Nanobody substitutions against a Propionivibrio DUF5666 protein

The target is a DUF5666 domain-containing protein from Propionivibrio: MRSLLLNALCATVFAFSATTALAADVKMVGVVEKIQLAPDGKSAKATLKDNKSGNSVVLSIGDDETLDKFKDKRIQVGDEIRARFDDAGGNNQSKSFRKTAGC

The starting nanobody, numbered sequentially along its chain: QVQLVESGGGLVQPGGSLRLSCAASGIIFSIVHAGWYRQAPGKQRELVARSTSGGGAGYADSVKGRFTISRDNDKSTVYLQMNSLKPEDTAVYYCNIQRLTSDGYLVLISWGQGTQVTVSS

Predicted starting complex, target first:
């Protein structure tokens, strides 16, 4: 009478996918040192100086919202940015690129 | 203050091997992730391998099967064993220390000065 099948059906499917230790979301706060907008306006490279390490990091920007802010100078050299990016794959693809609220 | 010192770079023929070391000071090494990055001339710095604090390791596709990252928490040291080296592996290699935050993101804390690896016939 014991329904042991309920316990067997509670087994979770763990997708041991190729989610490697390499793929990770990085966050940083840094000051914009350079913005290099592509000629077609559909991508950019933004160089941030990391506030914690002092090293410069180049991010790849592909979202329309951020690109528009580069084009109309809502974000420019000298602005402080809170960013998230994927550091795998060699291009630091931006997932979030937001000017800090300031004080 | 966290300090990182890379060593073990040099000139090697194709097919050769090198072992890079990165000794850390000023941090509790057992709770951080460590990564090896490289920057070839005219290229952006790229992640090559990462060792997690929980014992995991990951590799870029271009080095899988040839490179091995390892760590010794007692010595606060991360290693990169590089086998079957190719000319395209030529770069300055940097180690980096990363902390996992409670919200699941990495913060890159510190970089080493870099060590040159040159693979040339």
């Amino acid at each position: 009478m014991r329904s042991l099948l309920l316990n067997a059906l509670c087994a979770t499917v763990f997708a041991f996918s190729a989610t490697t230790a390499l793929a990770a979301d990085v966050k940083m706060v840094g000051v914009v040192e350079k913005i290099q907008l592509a000629p077609d306006g559909k991508s950019a490279k933004a160089t941030l100086k990391d506030n914690k390490s002092g090293n410069s990091v180049v991010l790849s920007i592909g979202d329309d919202e951020t690109l528009d802010k580069f084009k109309d100078k809502r974000i420019q050299v000298g602005d402080e940015i809170r960013a998230r990016f994927d550091d795998a794959g060699g291009n630091n693809q931006s997932k979030s690129f937001r000017k800090t609220a300031g004080c | 203050q966290v300090q990182l010192v890379e060593s073990g770079g040099g000139l090697v023929q194709p097919g050769g091997s090198l072992r890079l070391s990165c000794a850390a000071s000023g941090i509790i090494f057992s709770i951080v992730h460590a990564g090896w990055y490289r920057q070839a001339p005219g290229k952006q710095r790229e992640l090559v391998a990462r060792s997690t604090s929980g014992g995991g390791a990951g590799y870029a596709d271009s080095v899988k099967g040839r490179f091995t990252i390892s760590r010794d928490n007692d010595k606060s040291t991360v290693y990169l064993q590089m086998n079957s080296l190719k000319p395209e592996d030529t770069a300055v290699y940097y180690c980096n220390i990363q902390r996992l935050t409670s919200d699941g993101y990495l913060v890159l804390i510190s970089w080493g000065q870099g060590t040159q690896v040159t693979v040339s016939s």

Every structure here is modelled, and every effect on binding is a prediction from the modelled interface rather than a measurement.

1. Does V107A+L108P help, hurt or leave binding alone? Prediction: It hurts. In the starting design, CDR3 residue Val107 lies against the target's Lys27 and Lys52, and Leu108 against its Val26. The candidate has no reliable placement, so its contacts are unknown. Alanine offers less surface and proline restricts the backbone; either could be responsible.

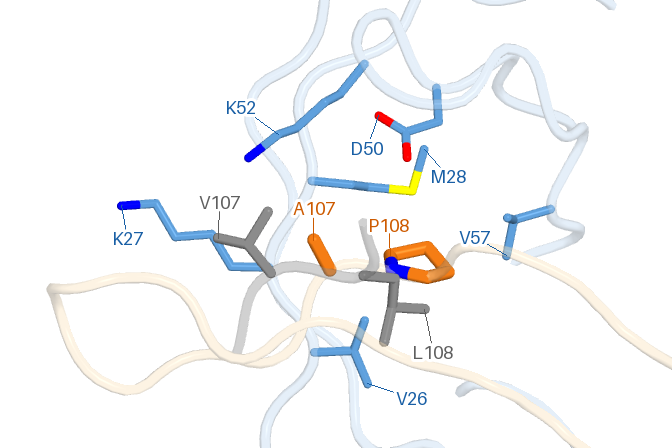
V107A+L108P near target Val26, Lys27 and Lys52, with old side chains gray, new ones orange and target residues blue. These views use one predicted model apiece and draw its polar contacts as dashes; only those that persist from model to model count as bonds in the text.

2. Is L108F bad news for binding? Prediction: No, binding rises greatly. Leu108 reaches only the target's Val26, whereas phenylalanine also meets its Met28, Val57 and Phe85. The larger ring probably covers a hydrophobic patch that leucine leaves partly bare. This candidate becomes the working design.

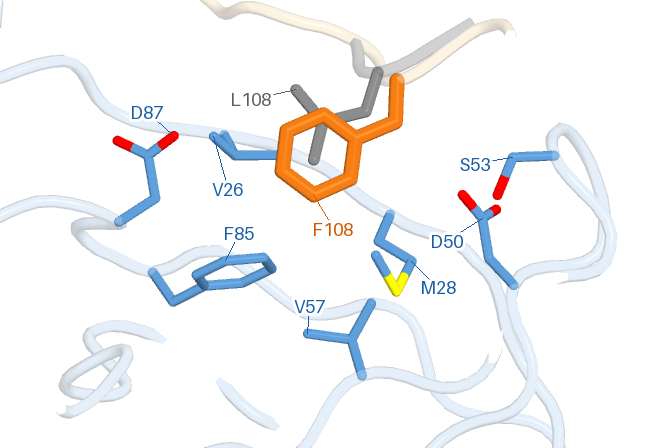
L108F among target Val26, Met28, Val57 and Phe85.

3. How would I109L change the interaction with the target? Prediction: It likely changes little. Both isomers rest against the target's Lys52 from this CDR3 position, suggesting that the placement of the branch hardly matters. The working design keeps Ile109.

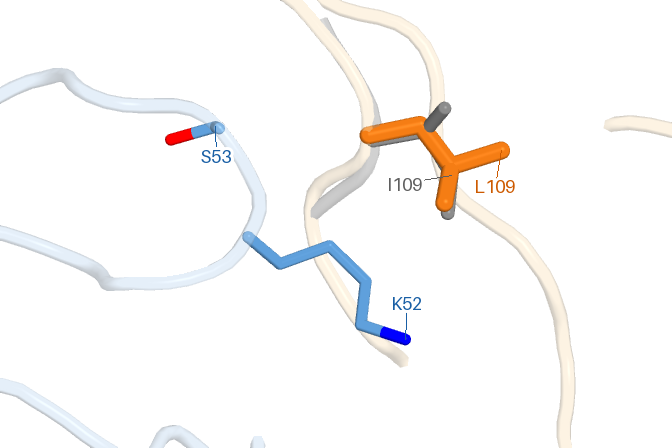
I109L beside target Lys52 and Ser53.

4. Does the G56S candidate bind less or more avidly than the working design? Prediction: About equally. Gly56 in CDR2 makes no lasting contact, and serine only grazes the target's Ala21, apparently too little to count. The substitution is set aside.

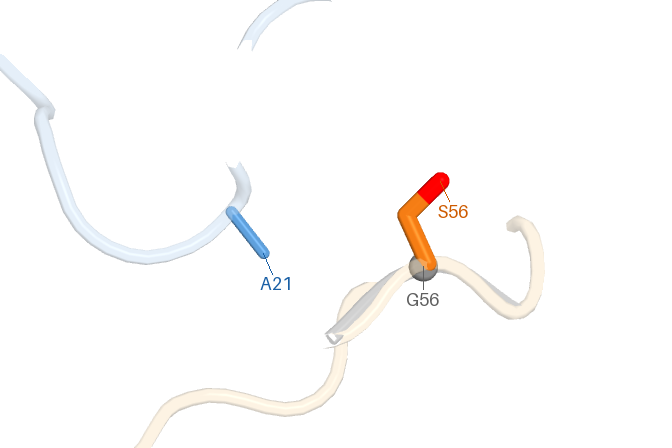
G56S near target Ala21.

5. After T52K+G58Q+F108G, does binding go down? Prediction: Yes, steeply. In CDR2, Thr52 has no persistent contact in the working design and Gly58 just brushes the target's Leu22. Removing the Phe108 ring from the hydrophobic patch is the obvious suspect, but three residues change together and the candidate cannot be placed with confidence.

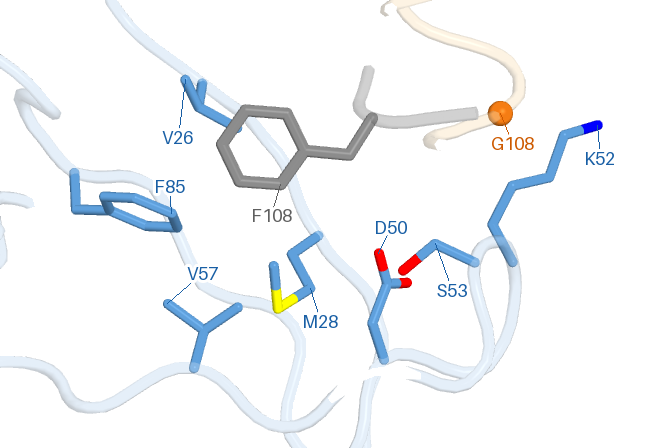
F108G laid onto the earlier pose, near target Val26, Met28, Val57 and Phe85.

6. Does G58K+Y105Q+V107Q damage the interface? Prediction: Yes, binding likely suffers badly. CDR3 residue Tyr105 lies across the target's Asp25, Lys27 and Arg84, hydrogen bonding to the last, and Val107 meets its Lys27 and Lys52. Glutamines may cover these side chains poorly, or lysine may crowd the target's Leu22. No dependable pose emerges to separate these possibilities.

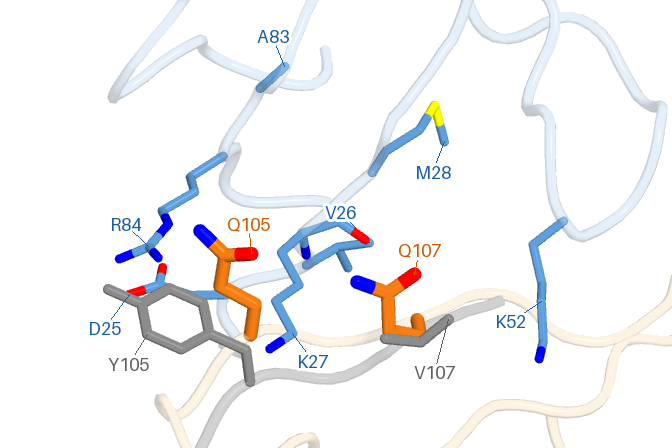
Y105Q+V107Q laid onto the earlier pose, near target Asp25, Lys27, Lys52 and Arg84.

7. Is A57I+L106Q helpful, harmful or neutral? Prediction: Very harmful. Ala57 in CDR2 has no regular contact, but Leu106 in CDR3 sits against the target's Ala24 and Val26 while its backbone hydrogen bonds to those of Asp25 and Lys27. A polar amide may suit that nonpolar spot poorly, although the binding position is now uncertain and this pair isolates neither substitution.

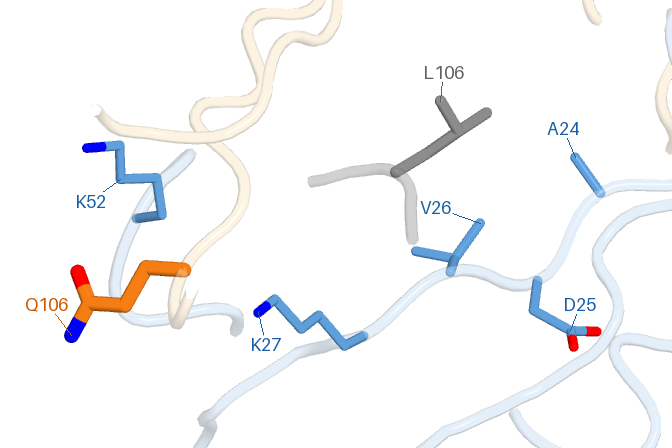
L106Q laid onto the earlier pose, near target Ala24, Asp25, Val26 and Lys27.

8. Does R50V+L106M+V107D spell trouble for binding? Prediction: Yes, serious trouble. Arg50 in CDR2 forms a salt bridge with the target's Asp87 and a hydrogen bond to its Leu22 backbone, and a valine side chain can do neither. The other substitutions reshape Leu106 and put a charge in place of Val107. With no credible pose, the blame cannot be divided.

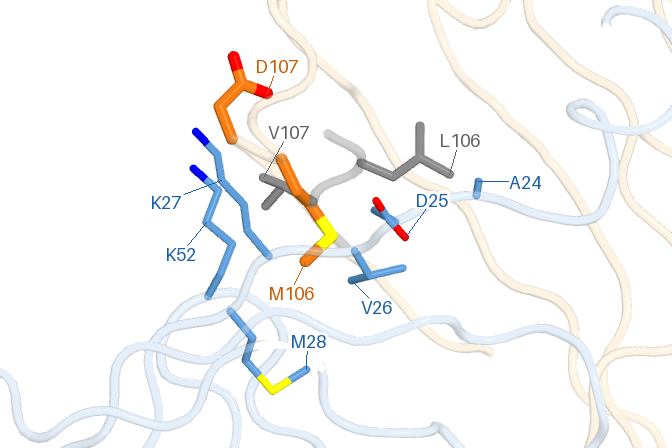
L106M+V107D laid onto the earlier pose, near target Ala24, Val26, Lys27 and Lys52.

9. What would Y59M do to the interaction? Prediction: Probably very little. Tyrosine and methionine both merely skim the target's Leu22 from this CDR2 position, so the aromatic ring seems dispensable. The working design is unchanged.

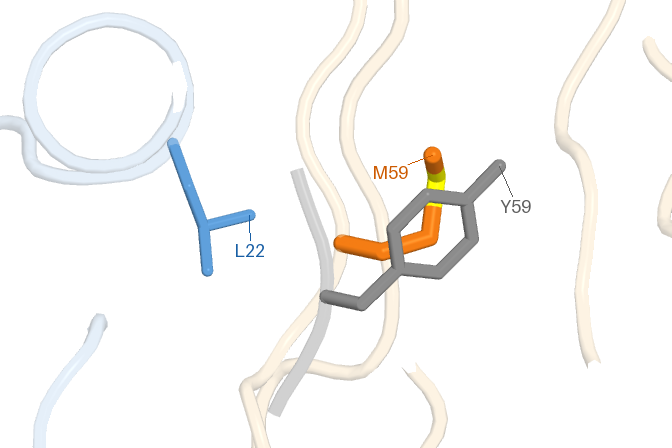
Y59M near target Leu22.

10. Is the G56S+Q98S+I109L candidate a more or less avid binder? Prediction: More avid. Position 56 and CDR3 position 98 lack stable contacts before and after, and Leu109 keeps isoleucine's contact with the target's Lys52. Framework Arg45 gains a hydrogen bond to the target's Asn55, hinting at an indirect effect. G56S and I109L were each neutral alone, so the gain may come from Q98S or from the combination. All three enter the working design.

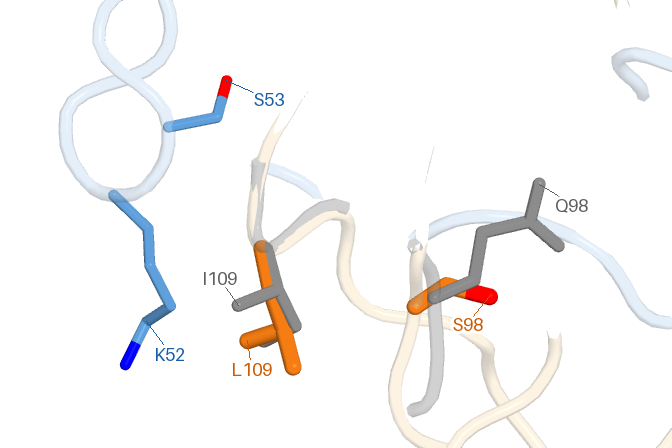
Q98S+I109L, shown with target Lys52 and Ser53.

11. Does binding fall with S56V+T101E? Prediction: No, it goes up. In CDR3, Thr101 already lies against the target's Lys27; glutamate keeps that contact and adds a salt bridge. Val56 lightly touches the target's Thr19 and Ala21, where serine had no lasting contact. The charge pairing is the likelier explanation, though neither substitution is tested alone. Both join the working design.

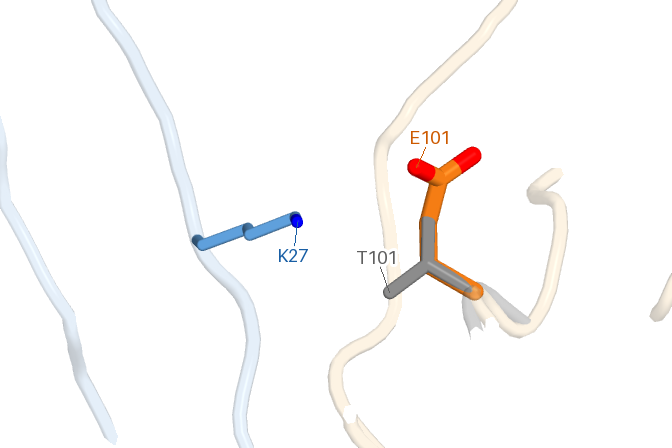
T101E beside target Lys27, with the old binder laid onto the new pose.

12. Does L106Q harm the interface? Prediction: Yes, binding likely suffers severely. Glutamine retains leucine's contacts with the target's Ala24 and Val26 and its backbone bonds, and even adds a hydrogen bond to the Ala24 backbone. Framework Glu46 loses the target's Gly90. These contacts hardly explain so large a drop; the cost of burying a polar group may outweigh the new bond.

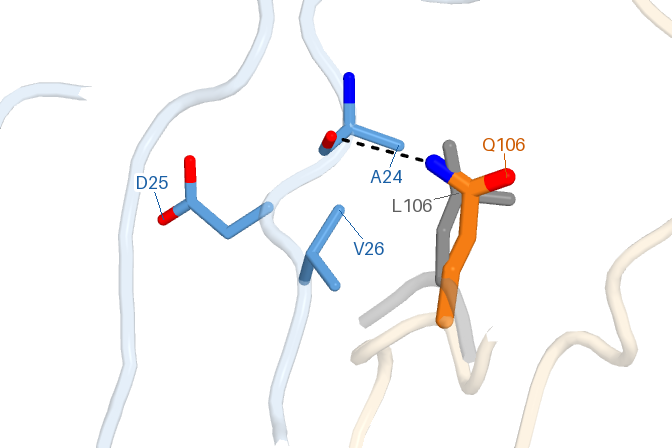
L106Q beside target Ala24, Asp25 and Val26.

13. Does V56S+F108N help, hurt or make no difference? Prediction: It hurts. Asn108 gives up the target's Met28, Val57 and Phe85, only grazing its Val26, Asp50, Lys52 and Ser53, while Ser56 no longer brushes its Thr19. Framework Arg45, Glu46 and Leu47 also lose contacts. Because an earlier working design tolerates serine at 56, the missing ring is the likelier cause.

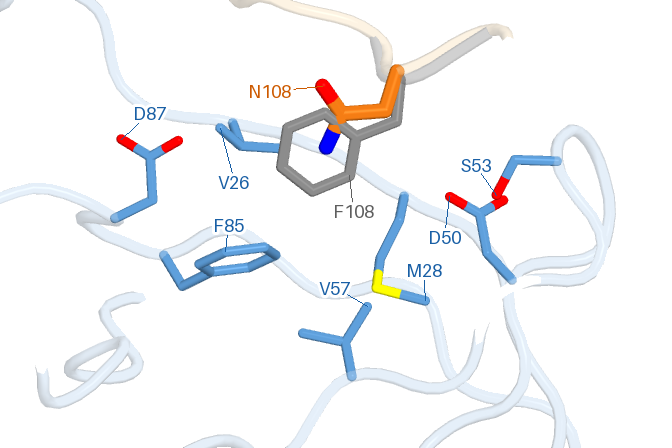
F108N near target Val26, Met28, Asp50, Ser53, Val57 and Phe85.

14. Is Y105S bad news for the complex? Prediction: Yes, binding suffers. Serine still meets the target's Asp25 and Lys27 but no longer reaches its Arg84. The binder's Asp103 gains a salt bridge to that arginine, yet Leu106 loses the target's Val26, and framework Arg45 and Glu46 each lose a contact. Tyrosine's broad ring may help seat the whole loop.

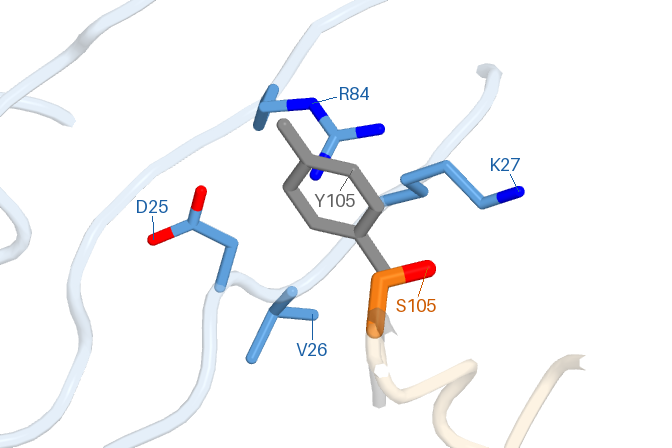
Y105S near target Asp25, Lys27 and Arg84.

15. How would G58Y+L106F alter the interaction? Prediction: It would weaken it greatly. Phe106 keeps leucine's contacts and backbone bonds. Tyr58 presses against the target's Leu22 and Ala23, where glycine only skimmed Ala21 and Leu22. Other CDR2 residues gain contacts with that leucine, while framework Leu47 loses the target's Leu22 and Asp87, and Glu46 its Gly90. Either added ring may displace the binder.

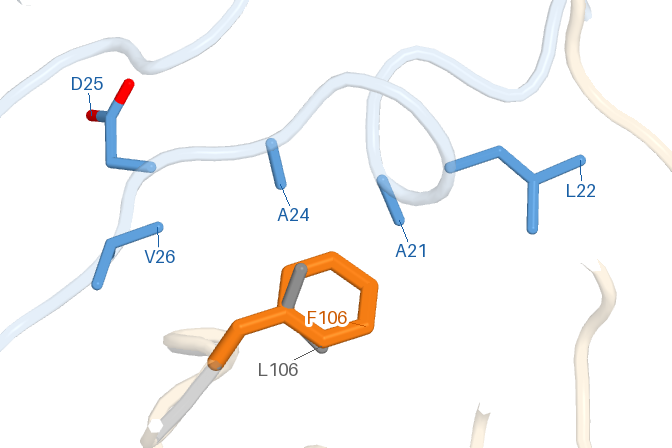
L106F near target Ala24, Asp25 and Val26.

16. Does the S102Y+L106I+L109F candidate bind less or more avidly? Prediction: Far less avidly. Within CDR3, Ser102 has no sustained contact and Leu109 only brushes the target's Lys52 and Ser53. Isoleucine's branch near the backbone might upset the fit of position 106 against the target's Ala24 and Val26, but the new rings could also interfere, and the model finds no trustworthy arrangement.

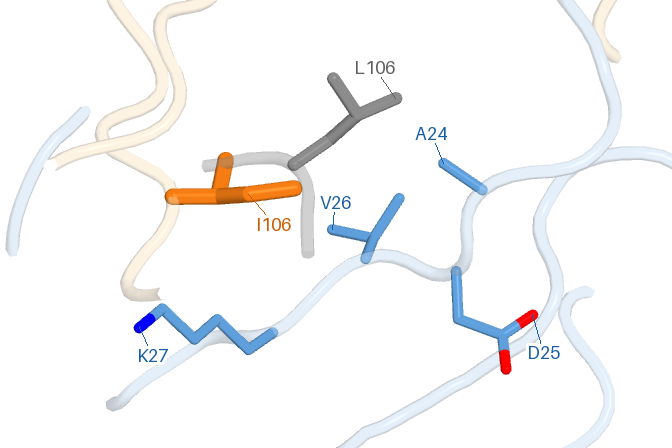
L106I laid onto the earlier pose, near target Ala24, Asp25, Val26 and Lys27.

17. Does binding go down after R50Y? Prediction: Yes, sharply. In the working design, Arg50 lies against the target's Ala21, hydrogen bonds to its backbone and forms a salt bridge with the target's Asp87. The tyrosine candidate has no convincing pose, plausibly because an uncharged, rigid ring cannot reproduce that combination.

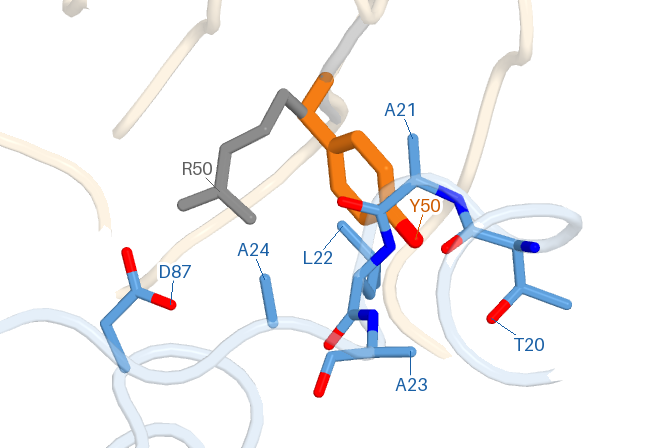
R50Y laid onto the earlier pose, near target Ala21, Leu22 and Asp87.

The best design overall is candidate 11, carrying G56V+Q98S+T101E+L108F+I109L. It has a confidently modelled interface and is predicted to bind far better than the starting nanobody.

Its sequence is: QVQLVESGGGLVQPGGSLRLSCAASGIIFSIVHAGWYRQAPGKQRELVARSTSGGVAGYADSVKGRFTISRDNDKSTVYLQMNSLKPEDTAVYYCNISRLESDGYLVFLSWGQGTQVTVSS

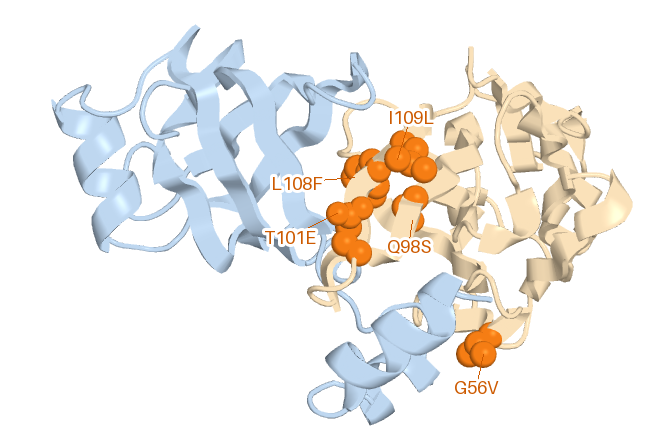
The final complex, with the target pale blue, the binder pale orange and side chains that differ from the start as orange spheres.

The predictions favor a CDR3 that pairs its backbone with the target's Asp25 and Lys27 and places a large hydrophobic side chain, phenylalanine at 108, against the target's Val26, Met28, Val57 and Phe85. They also favor leucine at 106, tyrosine at 105 and arginine at 50, opposite the target's Asp87. Acidic side chains at 101 and 103 appear to suit the target's Lys27. Framework Tyr37, Gln44 to Leu47 and Trp111 complete the modelled interface but are never varied, while positions 56, 59 and 109 tolerate some change.

The predictions argue against small or polar replacements at 105 and 108, and against removing the charge at 50. Every candidate that replaces Leu106, Val107 or Gly58 also fares worse, although among these substitutions only L106Q is tested alone. An extra hydrogen bond or salt bridge does not guarantee stronger predicted binding when it comes at the expense of a well-fitted leucine or aromatic ring.